Scientist: The surface this minibinder covers is mostly helical, with aromatic and aliphatic side chains bordered by charged ones. The target is a transposase helix-turn-helix domain-containing protein from Cyanophyceae.

Target sequence: MKFWRAKQLTSRKFKRLTGVSRRTFQEMVGLVKAHEKKKKKSGRRPKLIIEDKVLMVIQYWREYRTYYHIGLDFGLSESAVCRIVFKIENILNFVKKV

Starting binder: MPLTDAERRRLEMDYALAQVRAGHLFHEAMRRASPPDRERFRREIEALKAAQVDPETAPYAEVMRQIRRLERYSRDVRRALAQ

Co-folded model of the target and the binder:
């Protein structure tokens, strides 16, 4: 599920579908956004925003989805999903000391 | 004495991050580990997912127990993949 659809949910429904509270999700997104600002990127293309990437990581854990099935949902190859999940996980583990 | 809101938020975040790390290492194990290790790590991640608790409402000690289980899993996978 992509973020533009997830953001329309009530907090209760968001938690039921993602397995995390909206508060926790927003904090995870904030950590990744703070990290990405250090790495100044130009020419970014909005196929996936940071919220989508964090949702992808949560779905990977919560729903037993393969890289293939997640790729179908987000219009990405398995290798692209693997790279995104690996990157986001590393960012979250690096900055989790808050 | 119940947790403060700030303590509860930290517990929720710590649990979510432990789950993300374990899930990532599970998928690395499925790609890189030996067949016996893949079978073991698959069985263990399924047990961890089945034992999930709601970090918003579960007792502090129970959530911490699940975090420690996830951290042990992650260490075990890293060790196996480092050979």

Colleague: Every structure and outcome here is a computed prediction, with no assay behind it.

Scientist: The first trial changes R to I at position 10, M to E at 13, L to H at 17 and A to S at 22. Binder M13 rests on target E27 and M28, and L17 on L92 and K96; the other two graze V98 and W61. Would predicted binding be weaker or stronger?

Colleague: Weaker, most likely. No reliable pose emerges, so the new contacts are unknown. Making two hydrophobic contact residues polar is a plausible cause.

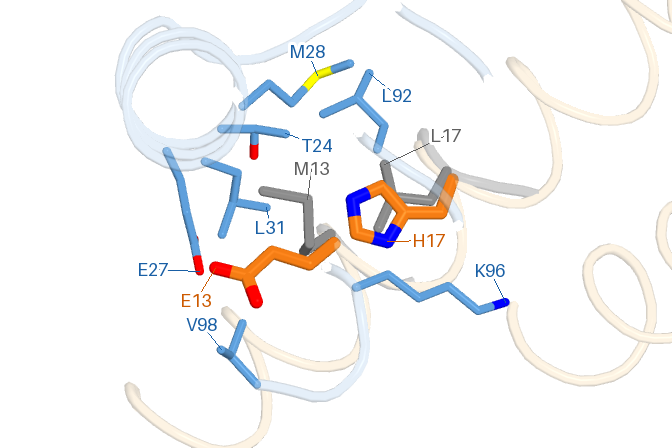
Substitutions M13E and L17H, overlaid on the earlier pose near target E27, M28, L92 and K96, with old side chains gray, new ones orange and target residues blue. The close-ups each come from a single predicted structure, whose polar contacts are dashed; the text follows the consensus of the predictions, so the two can differ.

Scientist: Back on the starting binder, take D to S at position 5, R to S at 10, E to D at 12 and Q to F at 52. E12 hydrogen-bonds to target S21 and T24 and pairs with R23; the others contribute little contact. Would you expect poorer binding?

Colleague: Yes, weaker binding is predicted. F52 settles against target R62, and D12 keeps both hydrogen bonds but loses the salt bridge, perhaps because aspartate is too short.

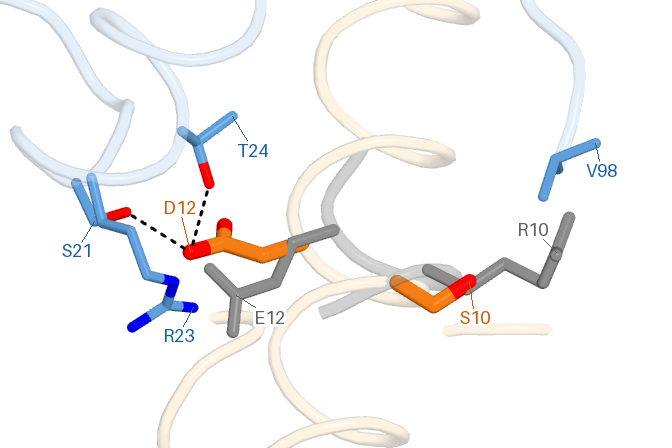
E12D and R10S, with target S21, R23, T24 and V98.

Scientist: Tell me if M to N at position 13 with D to Y at 54 compromises binding. M13 lies against target E27 and M28, and D54 forms a salt bridge with K15.

Colleague: Yes, severely, by prediction, and no dependable pose remains. A hydrophobic contact and a charge pair are removed together, so either could be responsible.

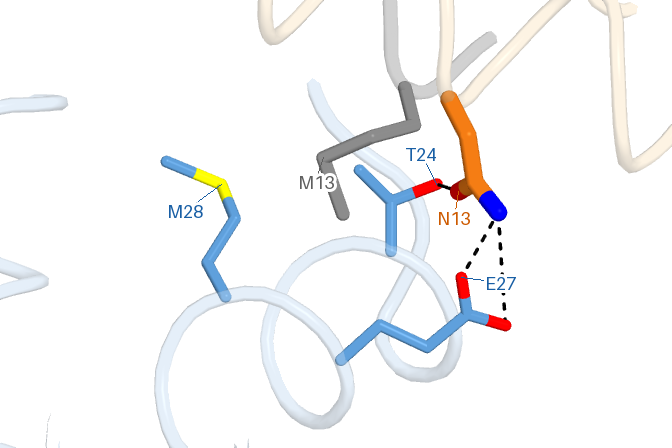
M13N, with target T24, E27 and M28.

Scientist: Do L to Y at position 17 and H to V at 27 make a better or worse binder? The leucine touches target L92 and K96, the histidine Y60.

Colleague: A worse one in the predictions, again with an uncertain pose. Tyrosine may be too bulky at 17, though the valine could equally be at fault.

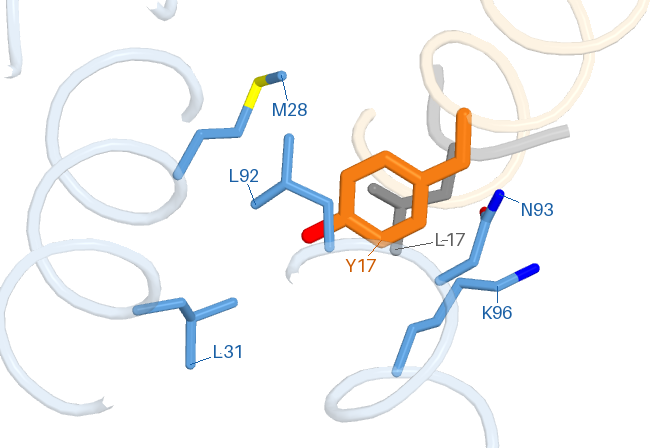
L17Y, with target M28, L92, N93 and K96.

Scientist: Now D to Q at position 5, R to K at 9, E to L at 12 and R to T at 21. D5 has no stable partner, R9 lies against target R23, E12 bonds to S21, R23 and T24, and R21 hydrogen-bonds to N93. Weaker or stronger?

Colleague: Weaker, as modelled. Binder K9 gains a salt bridge with target E27, but L12 and T21 only brush the surface. The lost polar bonds presumably outweigh that gain.

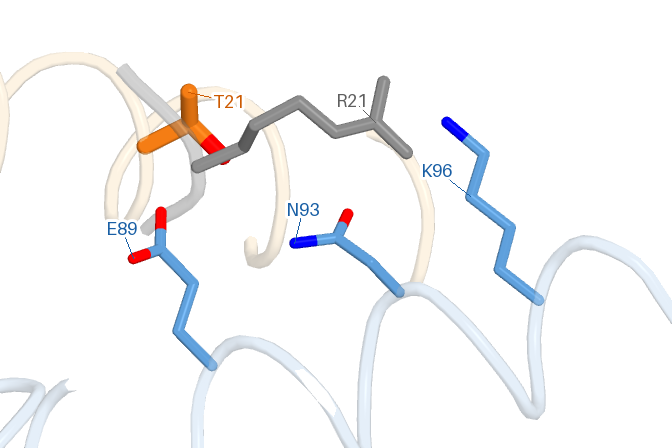
R21T, with target E89, N93 and K96.

Scientist: Would you expect poorer binding from M to L at position 13 and H to N at 27? Their present partners are target E27 and M28, and Y60, respectively.

Colleague: No, I would expect better binding, and this becomes the current lead. Binder L13 meets target L31, while N27 touches both Y60 and Y67. Leucine against leucine is a good hydrophobic match, but either substitution could supply the benefit.

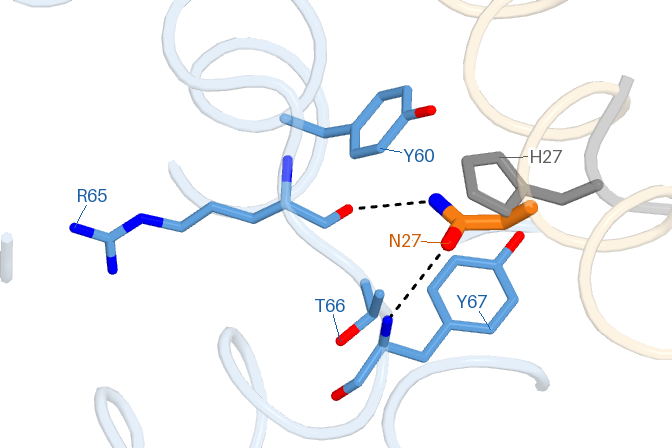
H27N, with target Y60, R65, T66 and Y67.

Scientist: On that lead, take E to Y at position 12, F to M at 26, N to Y at 27 and Q to Y at 52. E12 bonds to target S21, R23 and T24, F26 touches Y60 and Y64, N27 touches Y60 and Y67, and Q52 grazes W61. Is binding compromised?

Colleague: Yes, predicted binding falls sharply. Y12 hydrogen-bonds to the target backbone at G19 and S21, and Y27 to E78. However, the R23 salt bridge goes and M26 loses hold of the tyrosines, which may cost more than the new bonds repay.

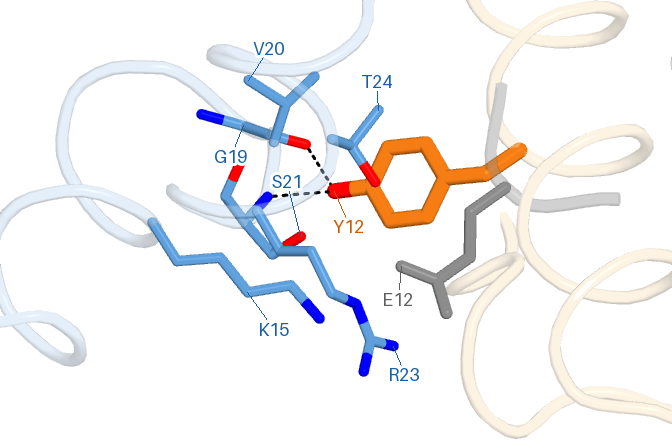
E12Y, with target G19, V20, S21, R23 and T24.

Scientist: How would you assess D to N at position 5, R to L at 9, L to F at 13 and R to Q at 21? In the current lead, D5, R9 and R21 form salt bridges with target R23, E27 and E89 respectively, and L13 touches L31.

Colleague: As a worse binder, computationally. F13 spreads across target E27, M28 and L31, and Q21 still hydrogen-bonds to E89. All three salt bridges disappear, though, which likely matters more.

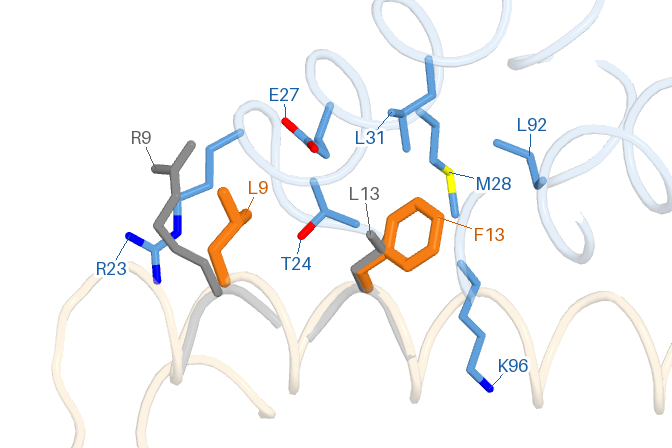
L13F and R9L, with target R23, E27, M28 and L31.

Scientist: Consider A to W at position 16 and N to Y at 27. The alanine just reaches target V20, T24 and M28; the asparagine lies against Y60 and Y67. Stronger or weaker?

Colleague: Weaker, by prediction. Y27 keeps the same partners, and W16 contacts target V20, M28, V57, I58 and L92. That looks favorable, so the contacts don't explain the decline; crowding is one possibility.

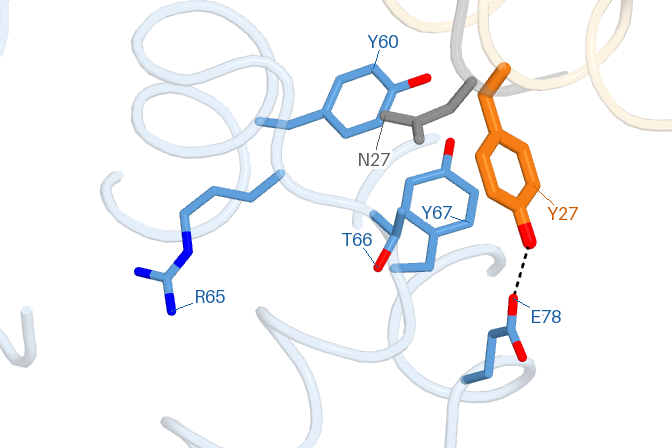
N27Y, with target Y60, Y67 and E78.

Scientist: Next come A to D at position 16, V to I at 20, D to L at 54 and E to D at 56. A16 skims target V20, T24 and M28, binder V20 touches V57, and both acids pair with K15. Do you expect poorer binding?

Colleague: Yes, far poorer binding is expected, with no trustworthy pose. Aspartate at 16 would put a charge in largely hydrophobic surroundings, and leucine at 54 cannot pair with lysine. Both are suspects.

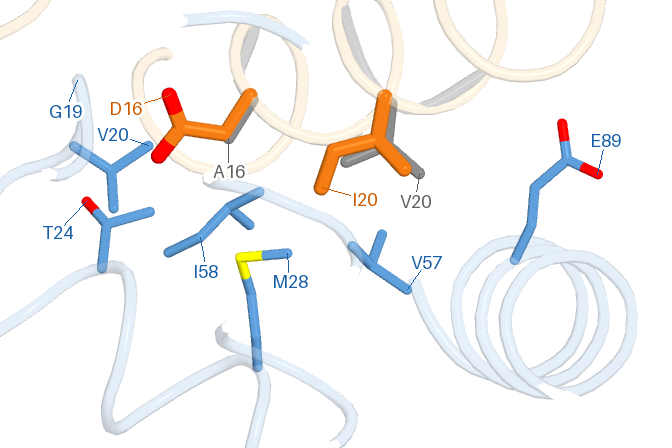
V20I and A16D, overlaid on the earlier pose near target V20, M28, V57 and I58.

Scientist: Tell me whether binding suffers with L to I at position 13, L to F at 17, D to Y at 54 and E to N at 56. L13 touches target L31, L17 touches L92 and K96, and the acids pair with K15.

Colleague: It suffers badly in the model. I13 trades target L31 for E27, F17 adds N93, and Y54 lies against G19 and R62. Both K15 salt bridges vanish, as does binder E12's with R23, and those losses may dominate.

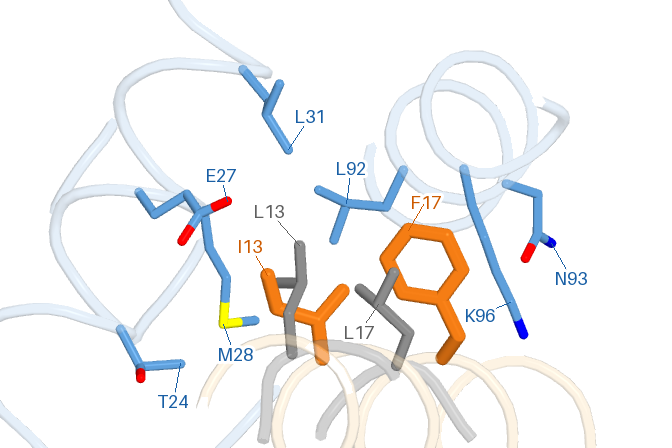
L17F and L13I, with target E27, L31, L92, N93 and K96.

Scientist: Are R to K at position 10 and K to R at 49 better or worse? R10 grazes target K96 and K97. K49 lies on W61 and Y64 and hydrogen-bonds to the W61 backbone.

Colleague: Neither; predicted binding is comparable, and the lead stays. R49 keeps the aromatic contacts and bonds to the backbone of target R62, though near its positive charge. Binder D14 also pairs with K96. Gains and costs may cancel.

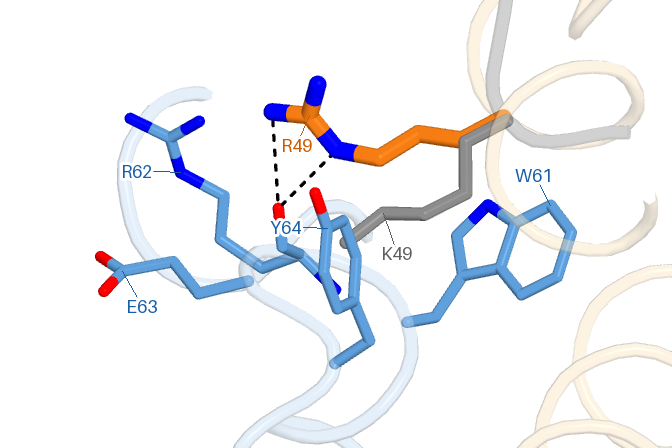
K49R, with target W61, R62 and Y64.

Scientist: Would L to E at position 17 and L to Q at 70 weaken or strengthen it? L17 rests on target L92 and K96, and L70 on W61.

Colleague: They are predicted to weaken it greatly. E17 keeps those neighbors and bonds to the backbone of target N93, but Q70 hardly reaches W61. Polar groups probably cover these hydrophobic surfaces poorly.

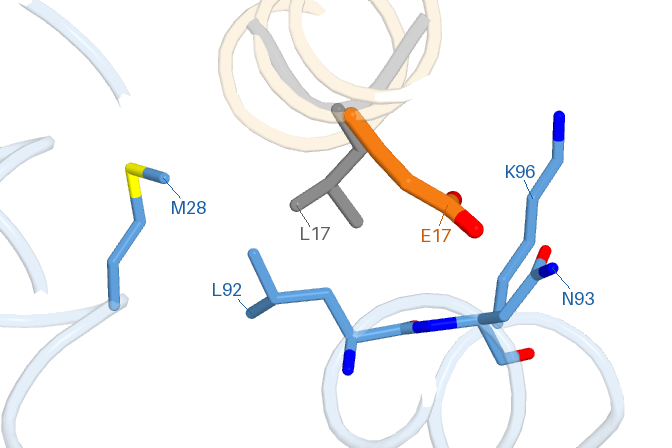
L17E, with target M28, L92, N93 and K96.

Scientist: Would you expect poorer binding from V to T at position 20 and L to M at 70? They touch target V57 and W61 respectively.

Colleague: No, better binding is predicted, and this is now the current lead. T20 contacts target V57 and I58 and hydrogen-bonds to E89, while M70 stays on W61. Binder Q19 and L48 gain contacts with W61, and E28 bonds to Y67. Threonine offers valine's shape plus a hydroxyl, which may help, but its share can't be separated from methionine's.

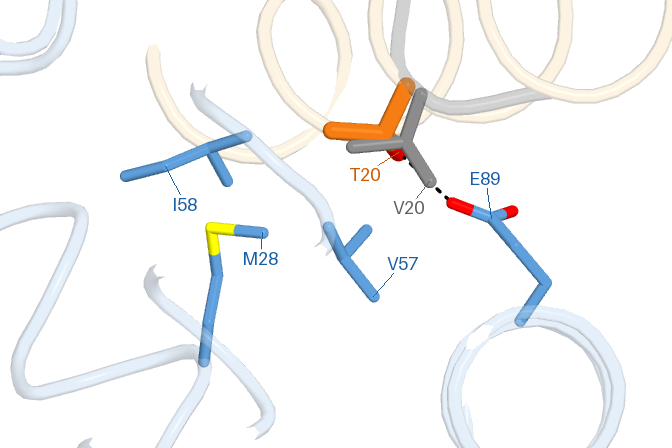
V20T, with target M28, V57, I58 and E89.

Scientist: From there, take R to F at position 8, R to Y at 10, F to R at 26 and D to G at 54. Neither arginine has a lasting contact, F26 touches target Y60, and D54 pairs with K15. Is binding compromised?

Colleague: Yes, heavily, the predictions say. None of the new residues holds the target, and binder H24, N27 and E28 lose their contacts with Y67. The substitutions at 26 and 54 seem the likeliest causes.

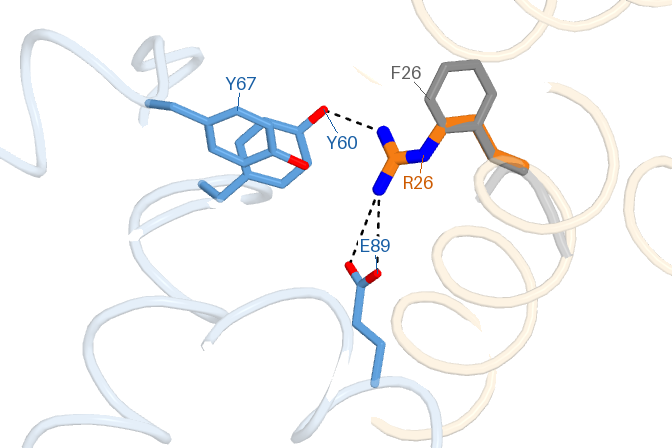
F26R, with the old binder overlaid on the new pose near target Y60, Y67 and E89.

Scientist: Do D to P at position 5 and N to D at 27 give a better or worse binder? D5 pairs with target R23, and N27 touches Y67.

Colleague: A much worse one, as modelled. P5 loses the salt bridge. D27 hydrogen-bonds to target Y67 but sits near the negative E89, and binder R21 no longer pairs with that glutamate. Repulsion may contribute, as may proline disturbing the helix.

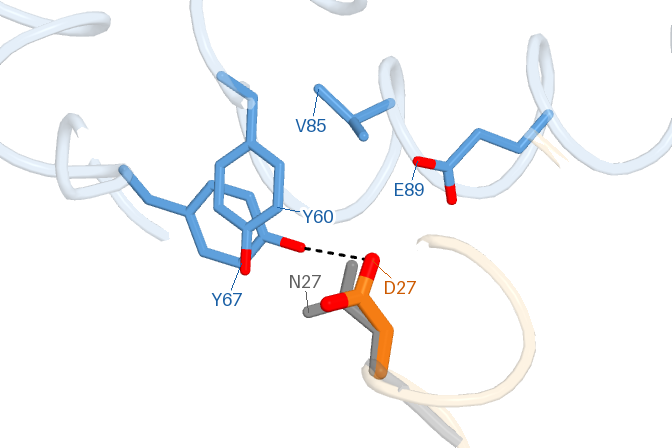
N27D, with the old binder overlaid on the new pose near target Y60, Y67, V85 and E89.

Scientist: Take Q to V at position 19 and K to Q at 49. Q19 lies on target W61 with a backbone hydrogen bond, and K49 lies on W61 and Y64. Weaker or stronger?

Colleague: Weaker, as computed. V19 still touches target W61 but loses that bond, while Q49 keeps both contacts and bonds to the W61 backbone. So little changes that the cause is unclear, though valine is a poorer helix former.

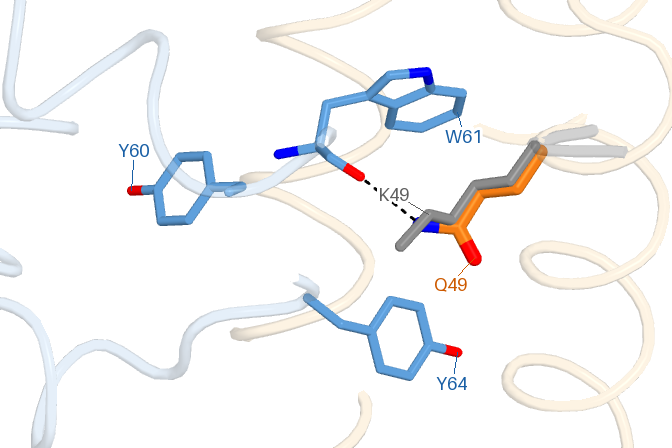
K49Q, with target Y60, W61 and Y64.

Scientist: Would you expect poorer binding from H to W at position 24, R to T at 31, D to N at 54 and R to E at 78? H24 bonds to target Y67 and touches V85, F86 and E89. R31 touches Y67, D54 pairs with K15, and R78 has no stable partner.

Colleague: No, better binding is expected, so this takes the lead. W24 keeps the histidine's contacts and adds target Y60, T31 hydrogen-bonds to Y64, and N54 holds K15 through a hydrogen bond. Binder D5's salt bridge and F26's contact with Y60 are lost. The larger ring plausibly fills this aromatic site better, but no trial isolates it.

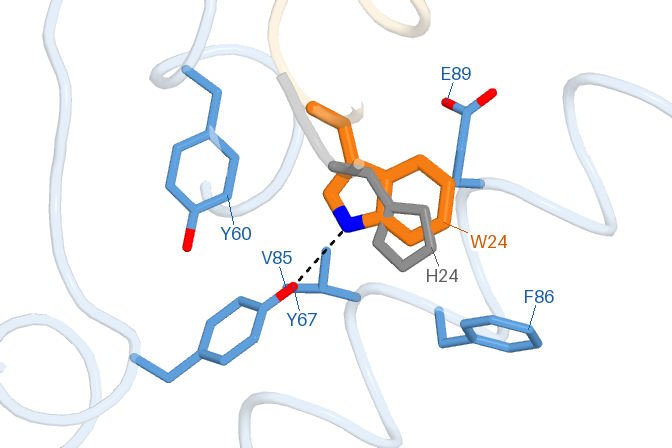
H24W, with target Y60, Y67, V85, F86 and E89.

Scientist: Which design is best overall?

Colleague: That one, which is predicted to bind far better than the start, with a confident interface. It carries L13, T20, W24, N27, T31, N54, M70 and E78.

Final binder: MPLTDAERRRLELDYALAQTRAGWLFNEAMTRASPPDRERFRREIEALKAAQVNPETAPYAEVMRQIRRMERYSRDVERALAQ

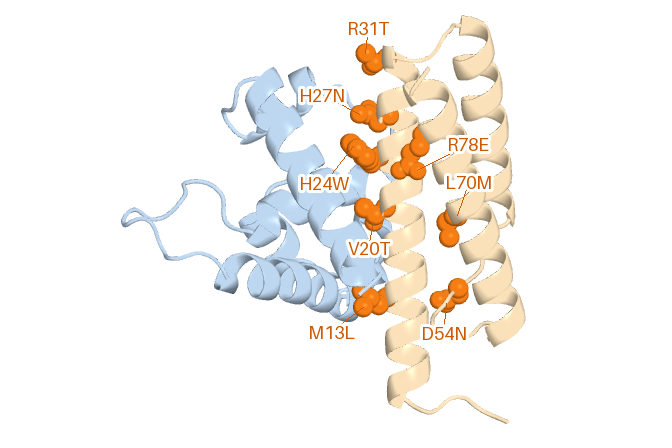
The whole final complex, with the target pale blue, the binder pale orange and side chains that differ from the start as orange spheres.

Scientist: So what does this target want?

Colleague: The predictions favor a first helix with leucines at 13 and 17 against target L31, M28 and L92, a small residue at 16, and threonine at 20 against V57 and I58. They favor tryptophan at 24 by Y60, V85 and F86, with neutral N27 and hydrogen-bonding E28 and T31 along the target's tyrosines. Binder Q19, I45, K49 and M70 surround target W61.

Around the edge, they favor binder E12 paired with target R23, R21 with E89, and N54 and E56 with K15. Position 54 seems to need a hydrogen-bonding partner for that lysine more than a charge. The things to avoid appear to be polar residues at 13, 17 or 70, an acid at 16 or 27, and trading polar bonds for bulk. Since substitutions always come in groups here, each preference remains an inference.